Editing a minibinder against an algal TCTP domain

Target, a TCTP domain-containing protein from Chlorophyta (possibly one domain of it): MLIYTDLLTGDEMIADSYDLKEVEDAFFFEVEGSWVTVGDVDVDIGANPSAEEADEGTESTSRKVVDVVDSFRLVEQSGYDKKSFMGYIKPWLTKVVEKLPEDKQAEFKSKAQAAIKFLISKIKDLQFFSGESMDPDGTLCYAYYKEGAAQPTFLFPKYALKEQKC

Starting binder, 84 residues: SSEEEDDDDDDDDDDVLRELRIFLAEMLLRELFELEREIRRGDSSNSRRLRAIAREIREFLEVFARESPDFRDVFREMMEALLN

Predicted structure:
């Protein structure tokens, strides 16, 4: 299994256990998240107490989480408008270029305009997630709902991910 | 004020995207300078690959300069500096 870590922070972001589609001229991995229910299930514990203690027996609470967010401990951040996003993205572009192999630097820069234009075109509808460390200098991933979708779509900037074999 | 209405590009998206394009173009131009300097030294076993990368960057920047008058002067000035 390959885990993709943030080139800038080392945070685990996504893995190839998910269906990693490439979109926007292979600038992003696109992953469909899933809302899943987590919570207690009734456990067969053989020695379950008698009905005399059945007054508050249902302690199980179910909650819905997005599988990708839960699995990688991604942390939702405040949203951006177009101008504040430029304040994040320009330093991020510089940092990624500095860590990329030379043959990838020009490729990354030549594709970045279209990819970031795509994000800006939907910026009011984006959710922004950091990795677990919440490093303000780290790579974000982006989520939105496609028209009519019940599940969120996640975008991970592929050039800022490093493969880590597990 | 001179009725700046002739400058009707009021879309925030266009302004932000133009800023991004200029930023990326300047980064690519810096990379081009470093590649051309490395090629000129003649010490790389990857000389053919480096020349191919430099050509792609130059072609992109030439298209960008043609489409963006604000960048055209910067591009011309920097290309002249590269030749000297």
């Amino acid at each position: 299994m390959l885990i993709y870590t943030d080139l800038l922070t080392g945070d685990e972001m996504i893995a190839d256990s998910y269906d990693l589609k490439e979109v926007e001229d292979a600038f992003f991995f696109e992953v469909e998240g899933s809302w899943v229910t987590v919570g207690d299930v009734d456990v067969d514990i053989g020695a379950n107490p008698s009905a005399e203690e059945a007054d508050e027996g249902t302690e199980s609470t179910s909650r819905k989480v997005v599988d990708v967010v839960d699995s990688f401990r991604l942390v939702e951040q405040s949203g951006y408008d177009k101008k504040s996003f430029m304040g994040y993205i320009k330093p991020w572009l510089t940092k990624v270029v500095e860590k990329l192999p030379e043959d990838k630097q020009a490729e990354f820069k030549s594709k970045a305009q279209a990819a970031i234009k795509f994000l800006i075109s939907k910026i009011k509808d984006l959710q922004f997630f950091s990795g677990e460390s919440m490093d303000p200098d780290g790579t974000l991933c982006y989520a939105y709902y496609k028209e009519g979708a019940a599940q969120p779509t996640f975008l991970f900037p592929k050039y800022a991910l490093k493969e880590q074999k597990c | 004020s001179s009725e700046e209405e002739d400058d009707d590009d009021d879309d925030d998206d266009d302004d932000v995207l133009r800023e991004l394009r200029i930023f990326l173009a300047e980064m690519l131009l810096r990379e081009l300078f470093e590649l051309e300097r490395e090629i000129r030294r003649g010490d790389s076993s990857n000389s053919r690959r480096l020349r191919a990368i430099a050509r792609e960057i130059r072609e992109f920047l030439e298209v960008f300069a043609r489409e963006s008058p604000d960048f055209r002067d910067v591009f011309r000035e920097m290309m002249e500096a590269l030749l000297n």

The site was a helical face of the target, where hydrophobic M86, L93, V97 and I116 lay among lysines such as K82, K90, K109 and K117, with acidic E102 and D103 at one end. The binder laid its first helix along this face, with its second helix alongside. All structures and outcomes here came from computer prediction, and none was measured.

The first variant was L20K/F23S/M27Q. Binder L20 had packed on target M86, Q113 and I116, F23 on K90 and L93, and M27 on V97 and K109. The predicted effect was strongly negative, and the model could not place the binder reliably. Polar side chains probably could not replace this hydrophobic strip, and K20 would have added positive charge to a lysine-rich face.

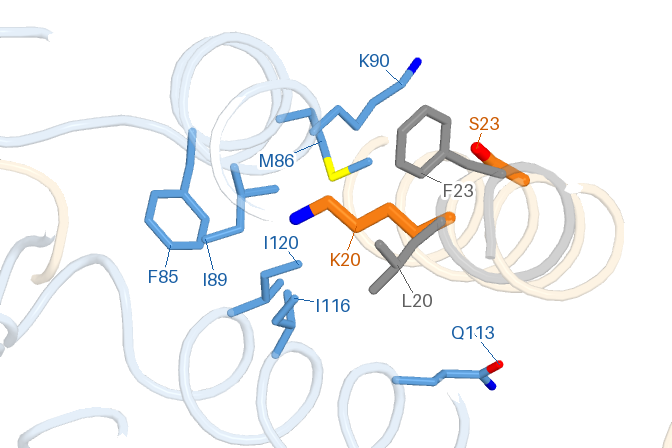
L20K and F23S overlaid on the starting pose near target M86, K90 and I116, with old side chains gray, new ones orange and target residues blue. Dashes in these pictures mark polar contacts in a single prediction; a bond that most other predictions lack is treated as absent in the text.

In L17D/M27F/R49N, binder L17 had rested on target K117, M27 on V97 and K109, and R49 had only grazed D103. This variant was far less likely to bind, by the model, and had no dependable pose. Aspartate may have covered the lysine's carbon chain poorly, or a rigid ring may have fitted badly where methionine could bend.

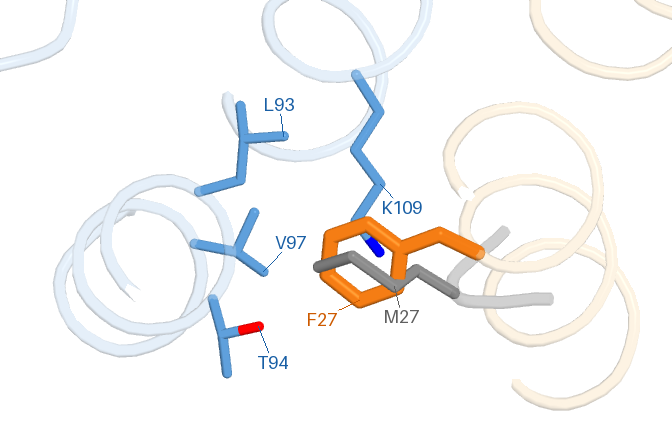
M27F with target L93, T94, V97 and K109.

R21E/E31Y changed an arginine that hydrogen-bonded to target Q113 and a glutamate that touched A106 and formed a salt bridge with K109. The modelled interface was essentially unchanged, so the starting design remained the current lead. E21 still packed on Q113 and Y31 on A106, but both polar links were gone, suggesting that they were dispensable or their loss was offset.

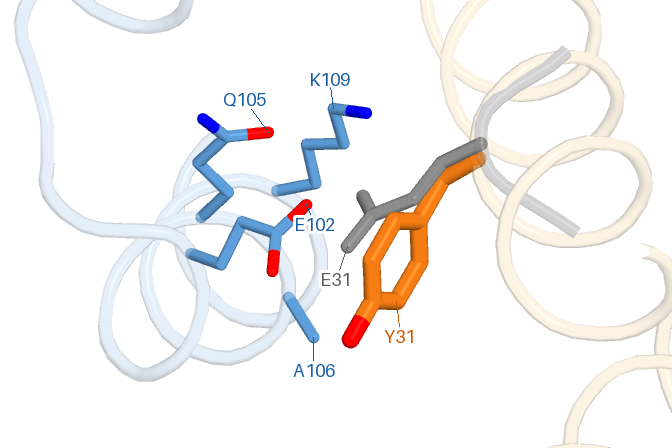
E31Y with target E102, Q105, A106 and K109.

F23M/L24A altered neighbors in the first helix: F23 had lain against target K90 and L93, and L24 against K109, A112 and Q113. The variant underperformed badly in silico, with no trustworthy placement. Both replacements were nonpolar but smaller, so this patch probably needed volume and shape as well as hydrophobicity.

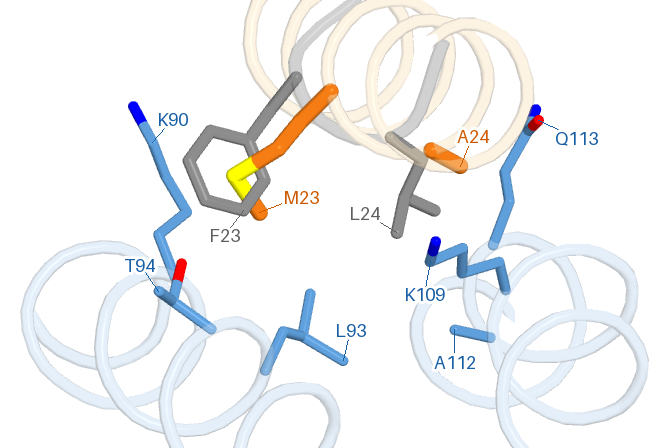
F23M and L24A with target K90, L93, K109, A112 and Q113.

Next came E19M/M27T/E38P. Binder E19 had packed on target M86 and paired with K90, M27 had reached V97 and K109, and E38 had sat near the like-charged E102. The modelled interface deteriorated sharply, leaving the pose uncertain. A lost salt bridge, threonine's short reach and a helix-disrupting proline were all plausible causes.

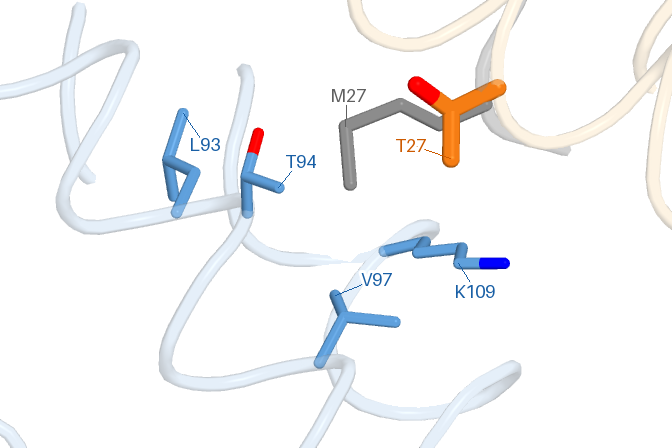
M27T with target L93, T94, V97 and K109.

L24D/L35I replaced the leucine on target K109, A112 and Q113, and another that just brushed E102. The variant was inferior by the score, and no reliable pose emerged. L24D was the likelier cause, since aspartate, like alanine before it, lacked leucine's nonpolar bulk.

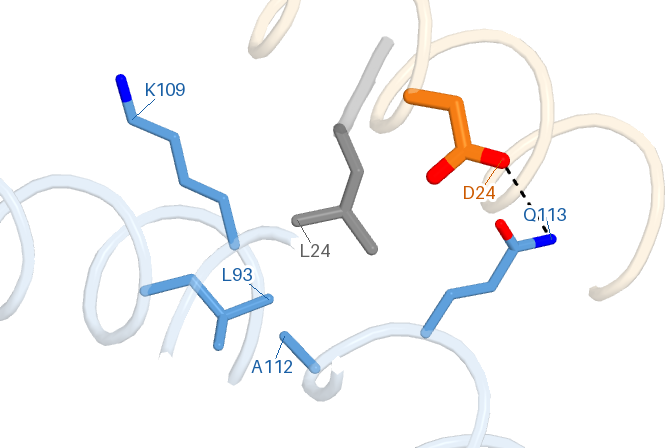
L24D with target L93, K109, A112 and Q113.

E59D/L83A involved the binder's second and third helices, at positions without lasting target contact. The predicted effect was neutral. Neither new residue engaged the target, which probably explained the indifference.

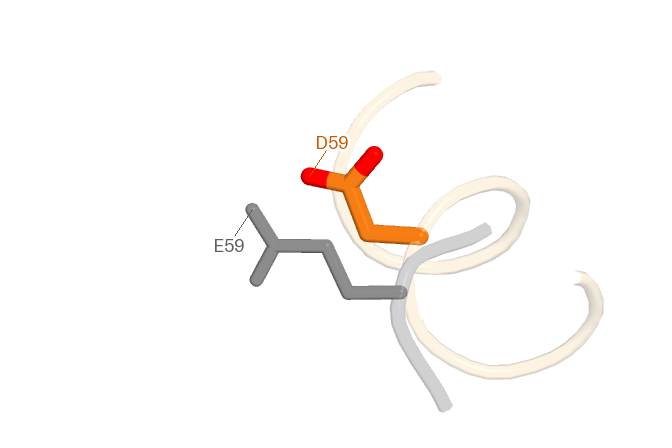
E59D, with no target residue close enough to draw.

In D13E/E56F, binder D13 had packed against target K82 and formed a salt bridge with it, while E56 had no consistent partner. The variant outperformed the starting design by a wide margin in silico and became the current lead. E13 kept the salt bridge and also reached I120, and F56 packed on A106 and S110. Elsewhere, binder D12 and V16 gained contact with target K83, and F60 with S110. The longer acid and the new ring probably extended the interface on both helices, though their shares could not be separated.

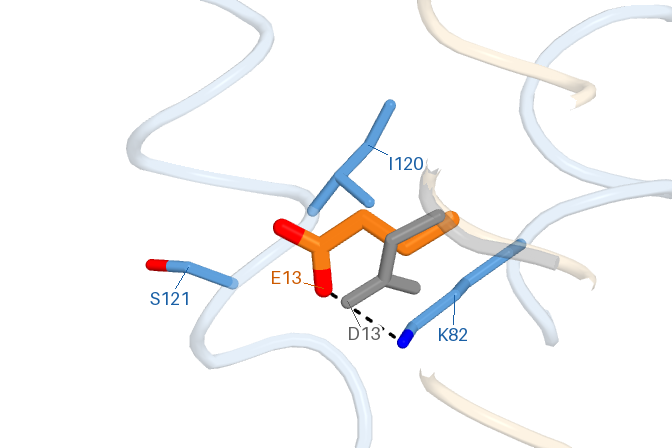
D13E with target K82, I120 and S121.

D9Y/L35T was built on this lead, where binder D9 made a backbone hydrogen bond with target K82 and a salt bridge with K124, and L35 skimmed E102. The predicted effect was strongly negative. Y9 hardly met K82, T35 had no stable contact, and binder L24 and M27 lost interactions with K109, as did L28 with A106. Removing an acid from between lysines may have shifted the whole helix.

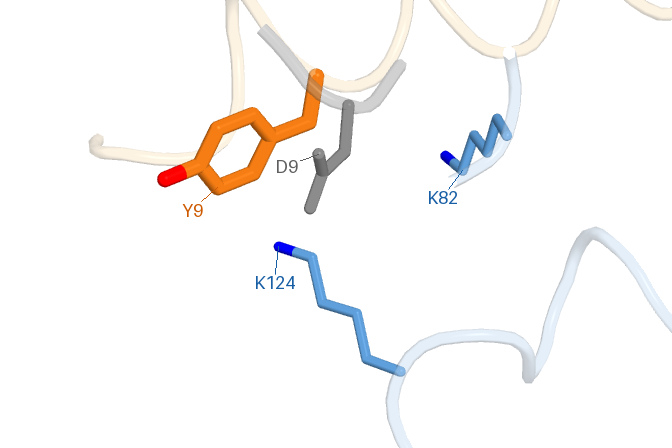
D9Y with target K82 and K124.

D10E/L17W lengthened an acid with no regular target contact and replaced the leucine lying on target K117. By the model, the variant was much less likely to bind, and its position was unresolved. Tryptophan may have been too bulky. Together with the L17D variant, this suggested a preference for a medium-sized nonpolar side chain.

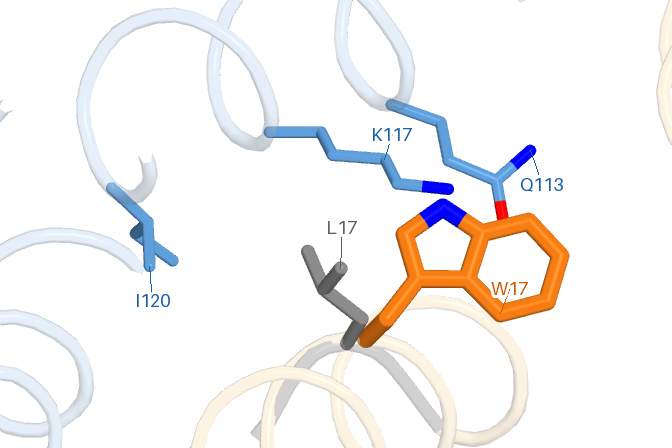
L17W with target Q113, K117 and I120.

D9S/E19L/R21A removed the side chains by which D9 paired with target K124, E19 with K90, and R21 packed on Q113. The variant was far inferior by the score and could not be placed with confidence. As in the earlier variants at positions 9 and 19, losing negative charge opposite target lysines was a likely contributor.

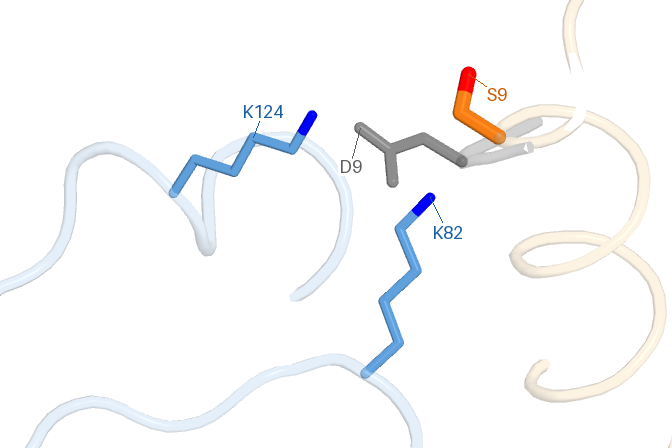
D9S with target K82 and K124.

E31Q/D43G changed the glutamate that touched target A106 and paired with K109, along with a loop residue that had no persistent contact. The modelled interface improved, and this variant became the current lead. Q31 hydrogen-bonded to K109 and to the backbone of E102, although binder L28 lost its packing on A106. An amide can both donate and accept hydrogen bonds, which may have let it bridge these partners in a way glutamate and tyrosine had not. G43 stayed off the target, but an effect through the loop remained possible.

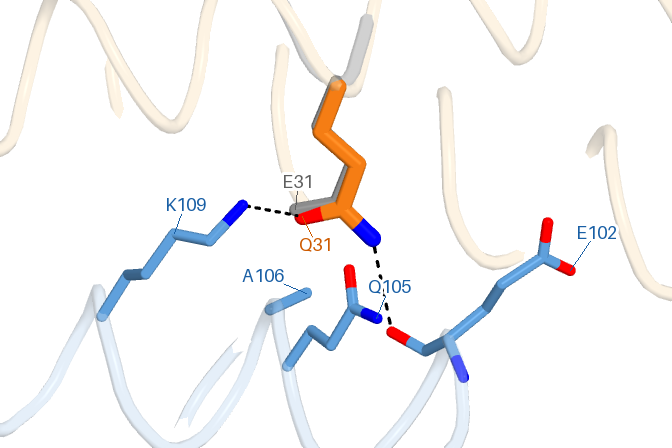
E31Q with target E102, Q105, A106 and K109.

E38R/R49Y/F64Q followed. In the current lead, binder E38 lay near the like charge of target E102, R49 formed a salt bridge with E102, and F64 grazed Q113. The predicted effect was positive, and all three edits were carried forward. R38 took over the salt bridge with E102, while Y49 packed on D103 and hydrogen-bonded to its side chain and backbone. Q64 made no lasting contact, and binder L17 gained a backbone hydrogen bond with Q113. Turning repulsion into attraction while engaging D103 probably helped, though no edit was tested alone.

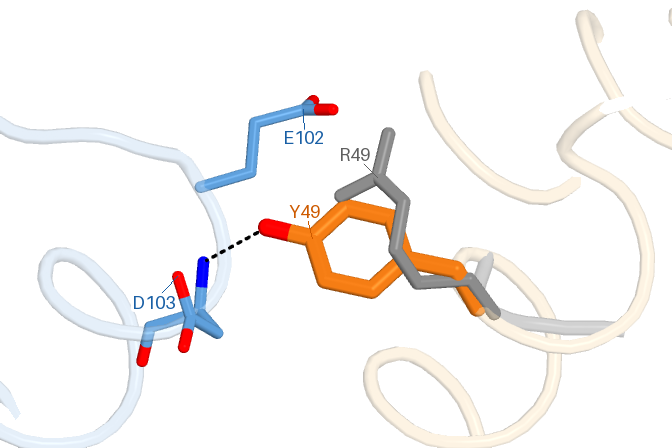
R49Y with target E102 and D103.

In E4S/F60Y, binder E4 had no steady partner and F60 packed on target S110. The variant performed about as well as the current lead in silico and was not kept. S4 remained unengaged, while Y60 retained the packing and added a hydrogen bond to the S110 backbone. That bond may only have repaid the cost of taking the hydroxyl away from water.

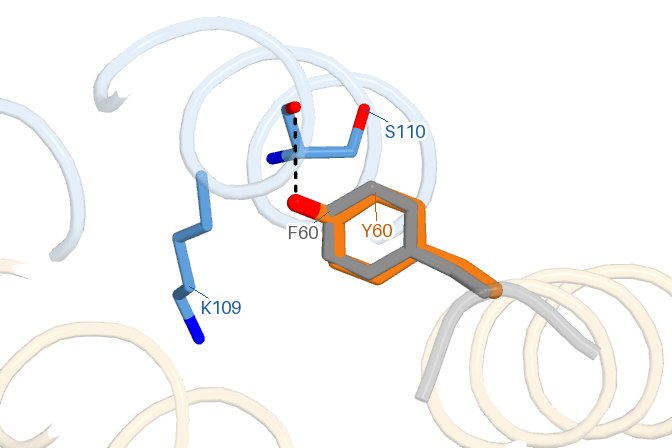
F60Y, from E4S/F60Y, with target K109 and S110.

I22L/S47A/F60Y combined the same edit of the ring on target S110 with edits at two noncontacting positions. It was level with the current lead by the score. Y60 again formed its hydrogen bond, and L22 and A47 stayed clear of the target, suggesting that the hydroxyl added little.

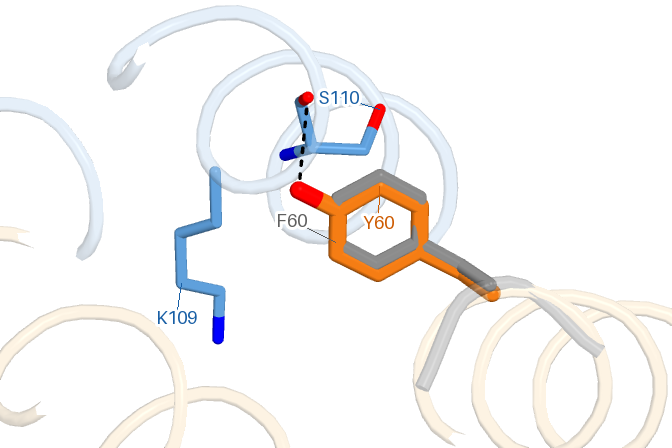
F60Y, from I22L/S47A/F60Y, with target K109 and S110.

In D12E/D15E/F60Y, binder D12 had lightly touched target K83, D15 had no regular contact, and F60 lay on S110. The modelled interface held steady, and the lead stayed in place. E12 packed on K82 and K83, E15 found no partner, and Y60 behaved as before. The added contacts did not explain the flat result.

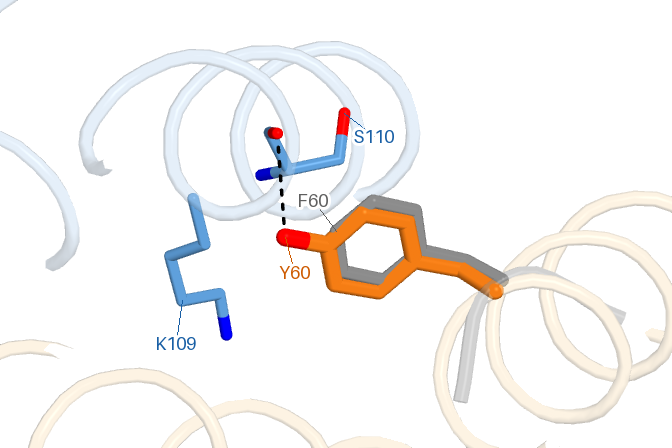
F60Y, from D12E/D15E/F60Y, with target K109 and S110.

M27Y/I53Y replaced the methionine that packed on target V97 and K109 and the isoleucine that packed on E102 and D103. The variant underperformed severely in silico, without a credible pose. Large rings may have crowded positions that were already filled. Every variant that replaced M27 fared much worse, though each also carried other edits.

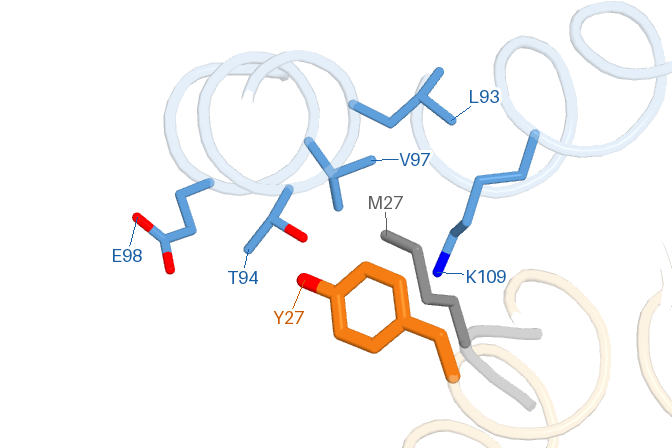
M27Y with target L93, T94, V97, E98 and K109.

The best design overall carried D13E/E31Q/E38R/D43G/R49Y/E56F/F64Q. It was far superior to the starting design by the score, and its interface was predicted with confidence.

Its sequence: SSEEEDDDDDDDEDDVLRELRIFLAEMLLRQLFELERRIRRGGSSNSRYLRAIARFIREFLEVQARESPDFRDVFREMMEALLN

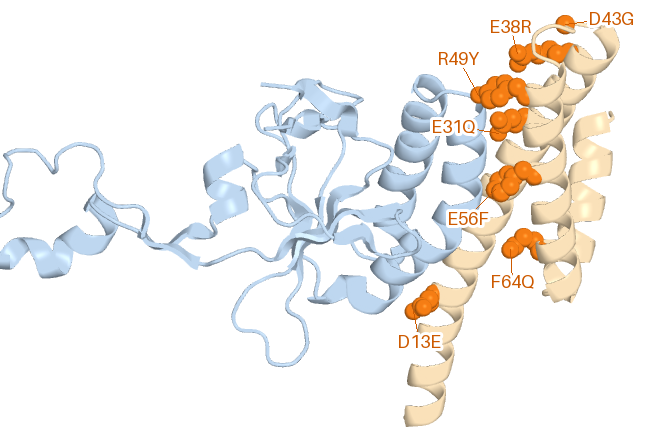
The final complex, with the target pale blue, the binder pale orange and side chains that differ from the start as orange spheres.

For this target, the predictions favored a hydrophobic strip on the binder's first helix: V16 and L20 over target M86, L17 on K117, F23 on K90 and L93, L24 on K109 and A112, and flexible M27 on V97. On the second helix, they favored F56 and I57 over target A106, I53 beside E102 and D103, and either phenylalanine or tyrosine at position 60 against S110.

Around that core, the favored designs matched the local charge. Binder D9, E13 and E19 supplied acids for the target's lysines, while the acidic end was met by an amide at 31, arginine at 38 and tyrosine at 49. Since edits came in groups, these preferences are inferences. The predictions argued against shrinking the strip's side chains or making them polar, placing larger rings at 17, 27 or 53, and removing the acids at 9 and 19. Variants that only added peripheral contacts or altered residues away from the target made little predicted difference.